Scientist: The target is a bacterial MerR family transcriptional regulator, and the binder is a nanobody.
Target sequence: MKPLSTIIPDCVVWTTNDALANAMNISLTQLRRDAAVLKALGLIRQLQLEETQQRYKGFDRRDSEIMWLFRQLVRERGRTQAINSIHQTIEEFYHRERDRQESSRAS
Starting nanobody, our first reference: QVQLVESGGGLVQAGGSLRLSCAASGFTIRRYSAAWYRQAPGKEREWVAAIDDDGSVIKYADSVKGRFTISRDNAKNTVYLQMNSLKPEDTAVYYCYVGRYRRYWGQGTQVTVSA

Structure prediction before any mutation:
């Protein structure tokens, strides 16, 4: 699995649908399809911009990372297996992140 | 502590119906997405249905569309799976999933559909 930084610079904290679809080299239709199932599973939030462009949807850095992990799984194993595997992939990612944070606090 | 308990499984004749329940304790499900997965003997666990925290996004696996309905009742802190027109291939252990930041799984409930 390649990190999100391979397609989006680390300083980018928000992406539009168009920007993320282009970075992942997929259509907007594929992006929206991926986002819908991931949102239903509670894995992304897909927050809207609240200012003058309220109808724009987009992804914060964490949601963009989950979208990128999922797209890589789709490319590697197909959509059905990606949906079955994405929970374990993210659960391992969060477990590793939590263990690292708890070890830092405990020391 | 946080716990998810599935119930409502059992033996049912093909064409019949069952309603699975997933009762949460130790937290309020209102802000969490919920899903059902199932695993048949000798097969990998597969996703069945999902519903986000406010119910605005509901998705189903193709194999269950039109037969199964996921729902939630925040007052009872419970997620449901209404299963209609059951087929022998629906035989599996059904697992409740509830998640957002933290992710929780139930112990599973057996559903057996006889011909």
């Amino acid at each position: 699995m390649k990190p999100l930084s391979t397609i989006i610079p680390d300083c980018v904290v928000w992406t539009t649908n168009d920007a993320l679809a282009n970075a992942m080299n997929i259509s907007l239709t594929q992006l929206r399809r991926d986002a819908a199932v991931l949102k239903a599973l509670g894995l992304i939030r897909q927050l809207q911009l609240e200012e003058t462009q309220q109808r724009y949807k987009g992804f914060d850095r964490r949601d963009s990372e989950i979208m990128w992990l999922f797209r890589q799984l789709v490319r590697e194993r197909g959509r059905t297996q990606a949906i079955n595997s994405i929970h374990q992939t993210i659960e391992e990612f969060y477990h590793r992140e939590r263990d690292r944070q708890e070890s830092s606090r405990a020391s | 502590q946080v716990q998810l308990v599935e119930s409502g499984g059992g033996l049912v004749q093909a064409g019949g119906s069952l309603r699975l329940s997933c009762a949460a304790s130790g937290f309020t499900i209102r802000r969490y997405s919920a899903a059902w997965y199932r695993q048949a003997p000798g097969k990998e666990r597969e996703w069945v249905a999902a519903i986000d925290d406010d119910g605005s996004v509901i998705k189903y696996a193709d194999s269950v569309k039109g037969r199964f309905t996921i729902s939630r009742d925040n007052a009872k802190n419970t997620v449901y799976l209404q299963m209609n027109s059951l087929k022998p291939e629906d035989t599996a252990v059904y697992y409740c999933y509830v998640g957002r930041y933290r992710r929780y799984w139930g112990q599973g409930t057996q559903v057996t559909v006889s011909a």
Every structure and every verdict on binding here comes from computation, and none of it has been measured in a laboratory.

Scientist: Counting residues sequentially along each chain, the first candidate carries the mutation A50W, in CDR2. Is the target predicted to be bound less tightly?

Colleague: Yes, much less tightly by prediction, so the reference stays as it is. In the reference, the binder's A50 is a small side chain resting against the target's A40 and L41. For W50 the model finds no placement it can trust, so its new contacts are unknown. My inference is that the large indole has no room where a methyl group fitted.

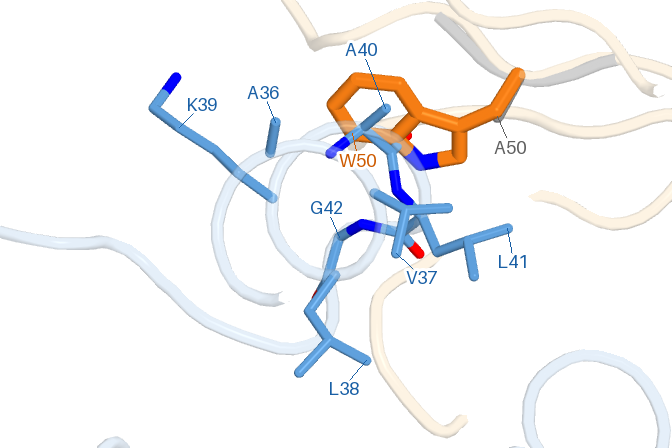
A50W in close-up, with the old side chain gray, the new one orange and target residues including K39, A40 and L41 blue. These views use one predicted model apiece and draw its polar contacts as dashes; only those that persist from model to model count as bonds in the text.

Scientist: Next is S33G, in CDR1. Better, worse or a tie?

Colleague: Worse, according to the prediction, and the reference is kept. The binder's S33 lies against the target's L41, and its side chain hydrogen-bonds to the backbone of G42. Glycine has no side chain with which to make either contact. That may account for some of the loss, but the model gives no reliable pose for G33, so the rest is open.

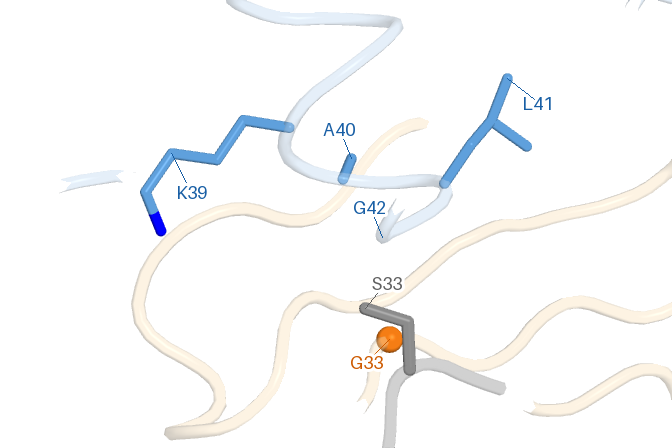
S33G in close-up, with the target's K39, A40, L41 and G42.

Scientist: Same position, now S33P. How does that substitution alter the predicted interaction?

Colleague: It is strongly diminished in the model, and S33 stays in the reference. Proline cannot replace serine's hydroxyl in the hydrogen bond to the target's G42, and its ring also stiffens the binder's own backbone. Either could plausibly hurt. The position of P33 is too uncertain to say which matters.

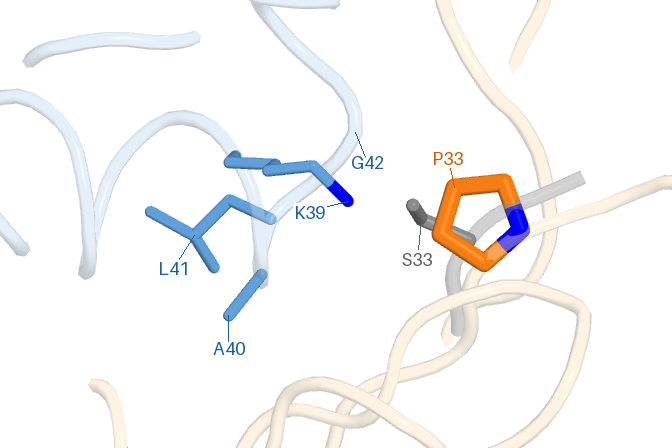
S33P in close-up, with the target's K39, A40, L41 and G42.

Scientist: The next candidate combines S33D + K59L, one mutation in CDR1 and one in CDR2. The expected effect on binding?

Colleague: Negative, and by a large predicted margin, so neither mutation is carried forward. S33 has the contacts we just covered. The binder's K59 lies along the target's A36, V37 and A40, presumably through the carbon chain of its side chain. Neither new residue is placed with confidence, and since the two changes arrive together, the blame can't be divided between them.

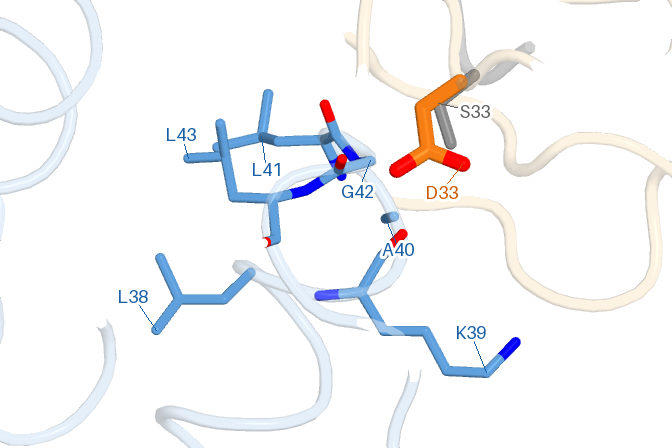
S33D in close-up, with target residues including A40, L41 and G42.

Scientist: Back to position 50 with A50E. Is the target predicted to be bound less tightly?

Colleague: Yes, far less tightly in the model, and the reference keeps A50. The alanine sits on the target's A40 and L41, which are both nonpolar. Glutamate is longer and charged, so I infer that it suits that surface poorly. Its actual location remains unresolved.

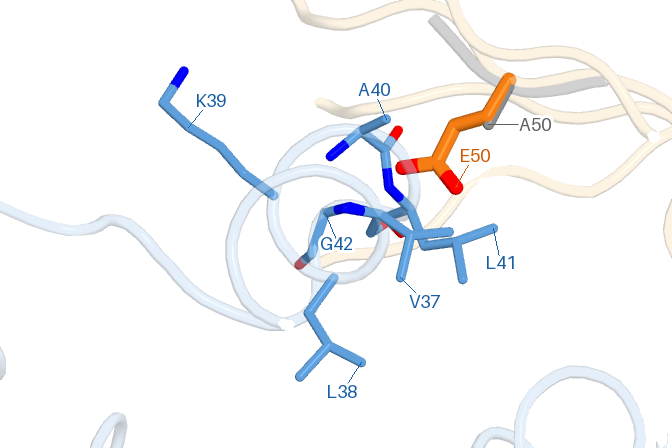
A50E in close-up, with target residues including K39, A40 and L41.

Scientist: Now V57Y, also in CDR2. Better, worse or a tie?

Colleague: Worse by prediction, and the reference is unchanged. The binder's V57 makes a modest nonpolar contact with the target's A40. Tyrosine offers more surface but is much larger and carries a polar hydroxyl, so it may simply be too big here. That is tentative, because Y57 has no dependable pose.

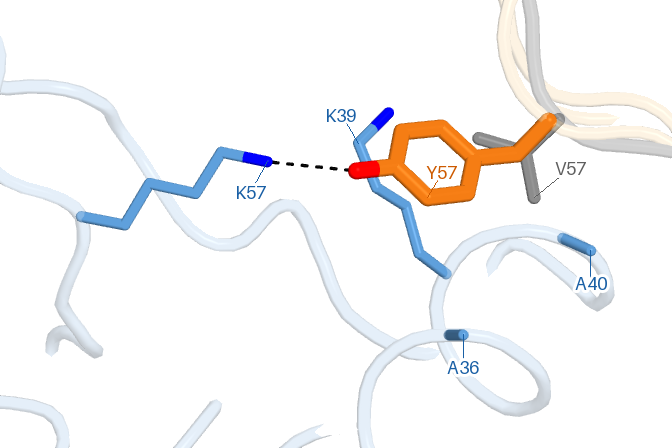
V57Y in close-up, with target residues including A36, K39 and A40.

Scientist: Moving to CDR3, the candidate is Y101F. How does it alter the predicted interaction?

Colleague: It leaves it essentially unaltered, and the reference keeps Y101. The binder's tyrosine lies against the target's R62, while the phenylalanine is modelled against R45 instead. The mutation removes only a hydroxyl, and that hydroxyl makes no listed hydrogen bond in this reference. Trading one arginine neighbor for another with the aromatic ring intact plausibly comes out even.

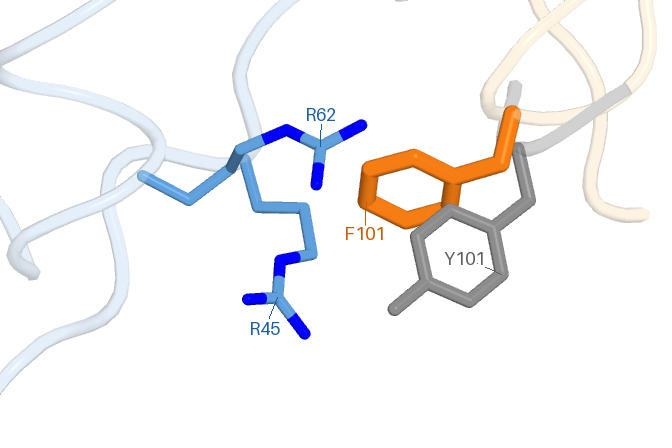
Y101F in close-up, with the target's R45 and R62.

Scientist: Another pair, R31D + V57I, in CDR1 and CDR2. The expected effect on binding?

Colleague: Positive, a plain predicted gain, so both mutations enter the reference. The binder's residue 31 has no steady contact with the target either as arginine or as aspartate. At 57, valine touches only the target's A40, whereas isoleucine reaches A36, K39 and A40. One extra carbon on a nonpolar side chain fits that broader contact, but the pair alone can't show how much each mutation contributes.

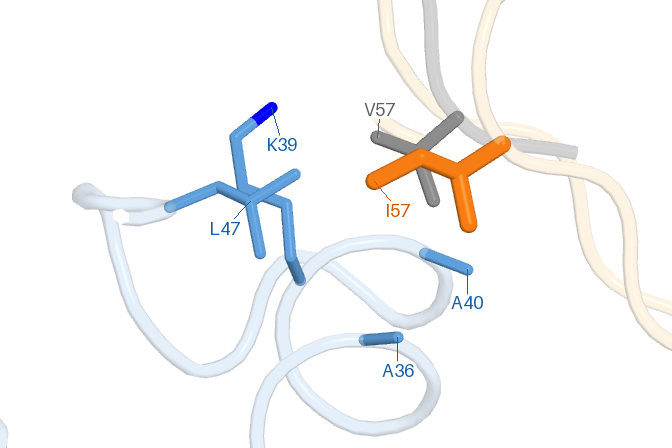
V57I in close-up, with target residues including A36, K39 and A40.

Scientist: On that new reference, the candidate is D52E + R100Q, in CDR2 and CDR3. Is the target predicted to be bound less tightly?

Colleague: Yes, much less tightly in the model, so both positions stay as they were. The binder's D52 forms a salt bridge with the target's K39. Its R100 sits near the target's R45, two positive charges together, so losing that charge might have been expected to help. Glutamate keeps the negative charge of D52 but is longer. Neither replacement is confidently placed, and the contacts don't reveal which mutation does the damage.

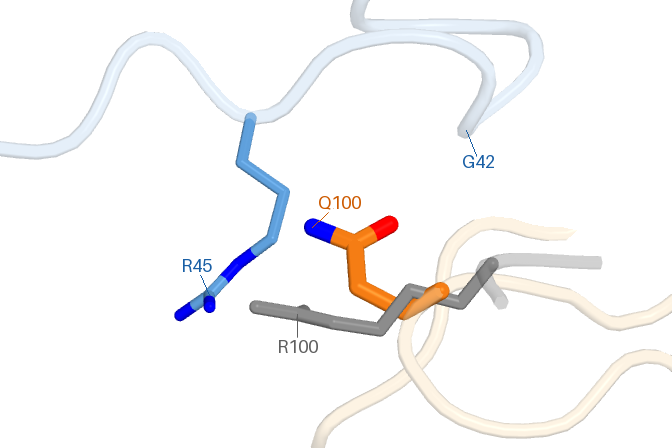
R100Q in close-up, with the target's G42 and R45.

Scientist: S33G returns, this time alongside D31 and I57. Better, worse or a tie?

Colleague: Better, the model predicts, and G33 joins the reference. In this background S33 hydrogen-bonds to the backbone of the target's K39, A40 and G42 and rests on L41. G33 makes only slight contact with A40, L41 and G42. Meanwhile the binder's D52 now meets A40 and its Y97 meets L41, though K59 loses A36. Perhaps the smaller residue lets its neighbors settle closer. Why the same mutation scored worse in the starting design isn't explained by the contacts.

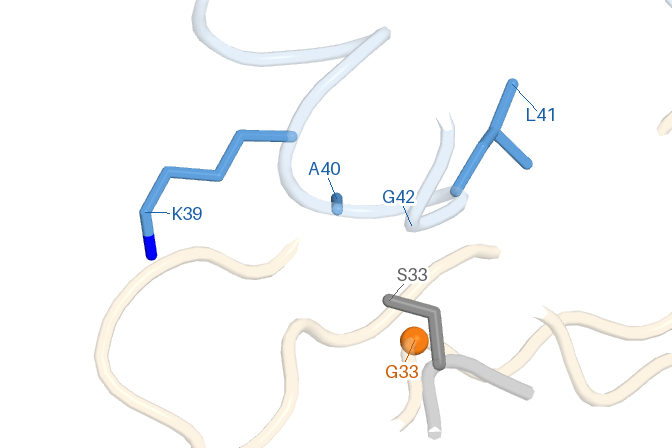
S33G in close-up in the later background, with the target's K39, A40, L41 and G42.

Scientist: Next, R103W in CDR3. How does it alter the predicted interaction?

Colleague: It is enhanced in the model, and W103 is carried forward. The binder's R103 lies on the target's H87 and forms a salt bridge with E91. W103 gives up that charge pairing but covers L43, H87, I90 and E91. A broad aromatic surface suits the nonpolar L43 and I90, which is my inference for the gain. The binder's Y101 also picks up a backbone-to-backbone hydrogen bond with G42.

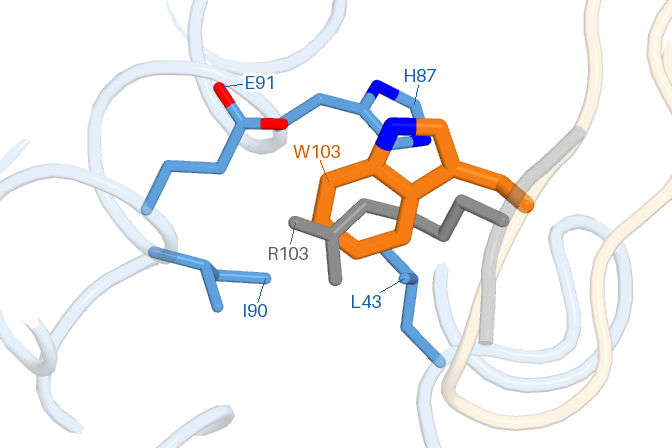
R103W in close-up, with the target's L43, H87, I90 and E91.

Scientist: In CDR1 again, A35P. The expected effect on binding?

Colleague: Negative, and heavily so by prediction, so A35 stays. The binder's A35 only grazes the target's L41, and P35 actually touches it more. The losses lie elsewhere: Y97 no longer hydrogen-bonds to the backbone of L41, Y37 leaves L41, and W47 leaves V37. Y37 does gain contacts with N84 and H87. Proline's rigidity may have shifted the loop, at the expense of its neighbors.

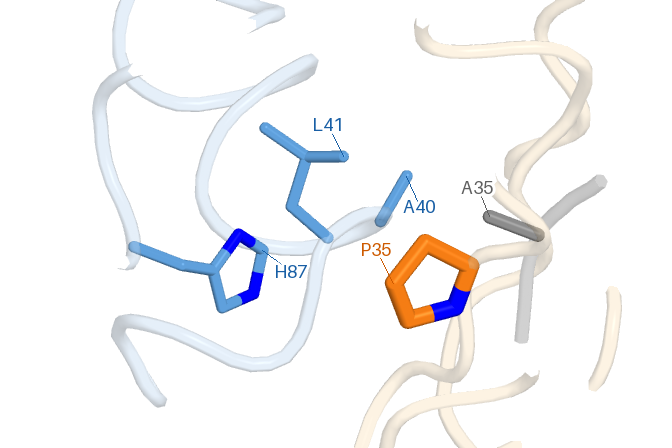
A35P in close-up, with the target's A40, L41 and H87.

Scientist: Its neighbor next, with A34L. Is the target predicted to be bound less tightly?

Colleague: Yes, far less tightly in the model, and A34 is retained. In the reference, the binder's A34 shares a backbone-to-backbone hydrogen bond with the target's A40. With L34 that bond is gone and only a light touch remains. Y97 also loses its contacts with L41. A new salt bridge from the binder's R100 to the target's D63 doesn't make up for it. Leucine's extra bulk probably pushes the two backbones apart.

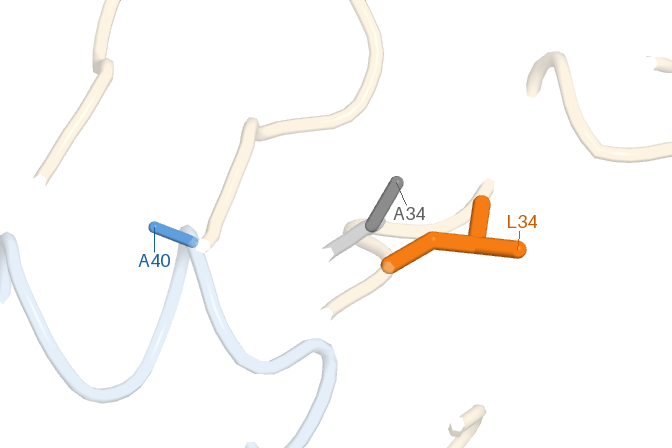
A34L in close-up, with the target's A40.

Scientist: Another double, D52M + Y101W, in CDR2 and CDR3. Better, worse or a tie?

Colleague: Worse, by a large predicted margin, so neither is kept. M52 still lies against the target's K39 but, being uncharged, cannot form D52's salt bridge. In this reference, Y101 touches L43, I44, R45 and R62 and hydrogen-bonds to R45 and D63. W101 keeps only R62. The binder's D53 loses its own salt bridge with K39 as well. Both changes cost contacts, and nothing here separates their shares.

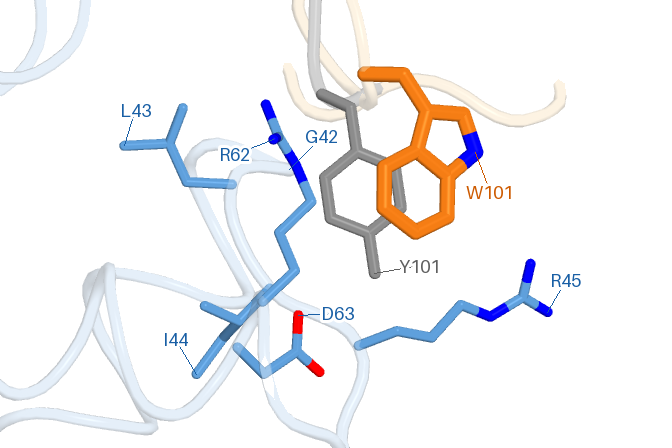
Y101W in close-up, with target residues including G42, R45, R62 and D63.

Scientist: Now a single mutation at 57, I57V. How does it alter the predicted interaction?

Colleague: It is diminished in the model, a plain loss rather than a severe one, and I57 stays. The binder's isoleucine covers the target's A36 and K39, while valine holds only A36. The smaller side chain presumably covers less. This also isolates position 57, and it supports isoleucine as a contributor to the earlier paired gain.

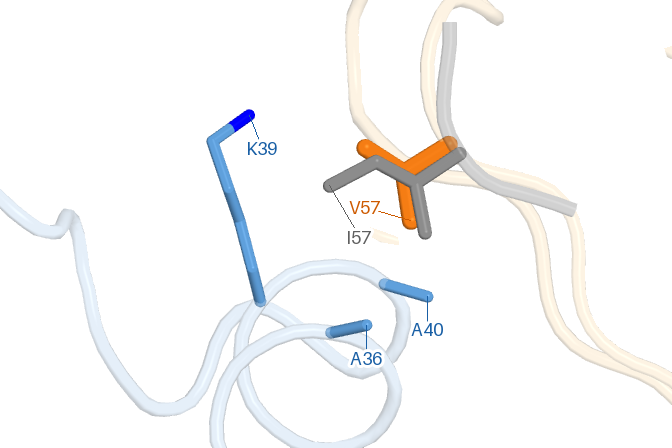
I57V in close-up, with the target's A36, K39 and A40.

Scientist: At position 103, W103Q. The expected effect on binding?

Colleague: Negative, strongly so by prediction, and W103 remains. Of the tryptophan's four target neighbors, L43, H87, I90 and E91, glutamine keeps only H87. The backbone hydrogen bonds from the binder's A34 to A40 and from Y101 to G42 disappear too. A small polar side chain likely can't replace the wide aromatic one over that patch.

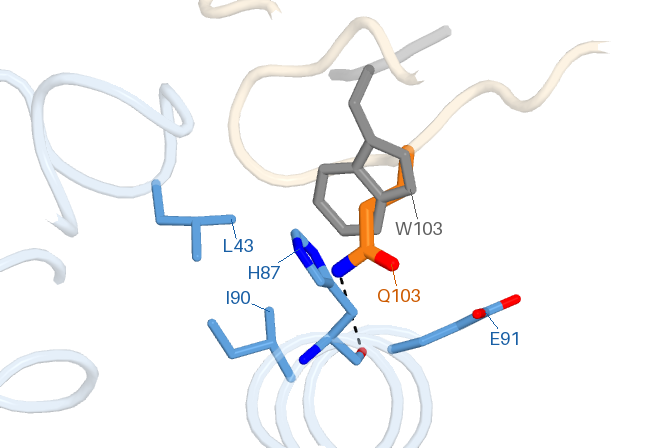
W103Q in close-up, with the target's L43, H87, I90 and E91.

Scientist: Position 33 once more, with G33L. Is the target predicted to be bound less tightly?

Colleague: Yes, much less tightly in the model, so G33 is kept. Glycine only brushes the target's A40, L41 and G42. Leucine is nonpolar like parts of that surface, but it is far larger, and I suspect there is no space for it. The model can't place it reliably, so that remains a guess.

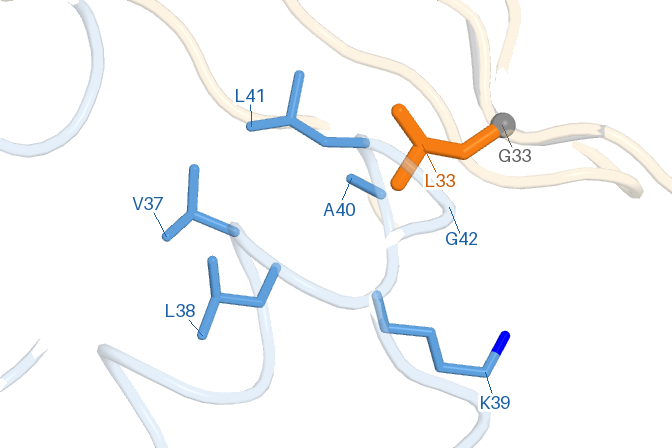
G33L in close-up, with target residues including A40, L41 and G42.

Scientist: And Y97L, in CDR3. Better, worse or a tie?

Colleague: Worse, and by a wide margin in the predictions, so Y97 stays. The binder's tyrosine rests on the target's L41 and H87 and hydrogen-bonds to H87 and to the backbone of L41. Leucine still rests on H87, but with no hydroxyl it can't form either hydrogen bond. Some new backbone bonds to A40 appear elsewhere, yet they don't rescue the score.

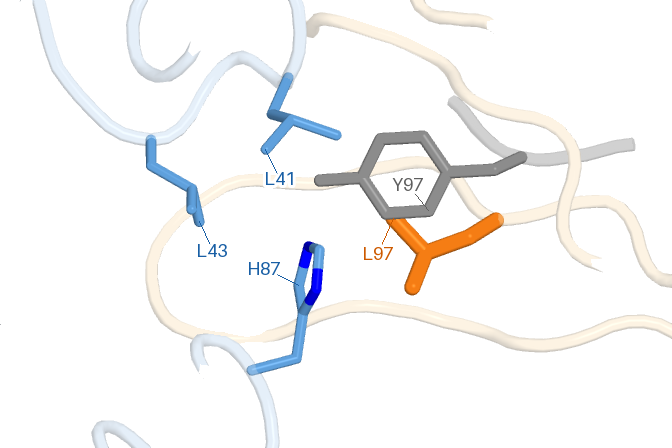
Y97L in close-up, with the target's L41, L43 and H87.

Scientist: That is the last candidate. Which design stands?

Colleague: The reference with R31D + V57I + S33G + R103W, which is predicted to bind far better than the starting nanobody.
Final nanobody sequence: QVQLVESGGGLVQAGGSLRLSCAASGFTIRDYGAAWYRQAPGKEREWVAAIDDDGSIIKYADSVKGRFTISRDNAKNTVYLQMNSLKPEDTAVYYCYVGRYRWYWGQGTQVTVSA

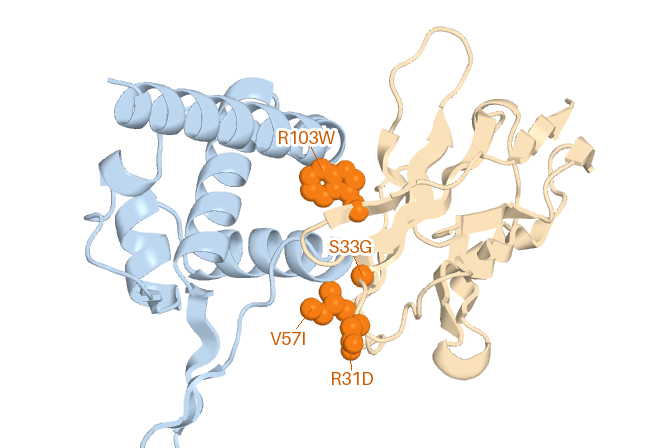
The whole final complex, with the target pale blue, the binder pale orange and the side chains that differ from the start shown as orange spheres.

Scientist: So what does this target want from a binder?

Colleague: The predictions favor close packing around the target's A40 and L41, with small binder residues there. A50 should stay small, since both tryptophan and glutamate are expected to hurt. A34 and A35 are also best left alone, given the losses with leucine and proline. Glycine at 33 helps only in the later background, and proline and leucine are predicted to be poor there.

Scientist: And the larger side chains?

Colleague: Position 57 wants a mid-sized nonpolar one: isoleucine over valine, with tyrosine disfavored. Position 103 wants a broad aromatic against L43, H87 and I90, and tryptophan outscores both arginine and glutamine. Y97 needs its ring and its hydroxyl, at least compared with leucine.

Scientist: What is less certain?

Colleague: An acidic residue at 52 makes sense opposite the target's K39, and aspartate is the safe choice, but both changes there came paired with another. Y101 makes many contacts in the final model. Phenylalanine tied with it only in the starting design, and tryptophan was tried only in a pair. R31D has never been tested alone. What to avoid, then, is bulk beside A40 and L41, polar replacements for W103, and assuming that a mutation keeps its effect when the background changes.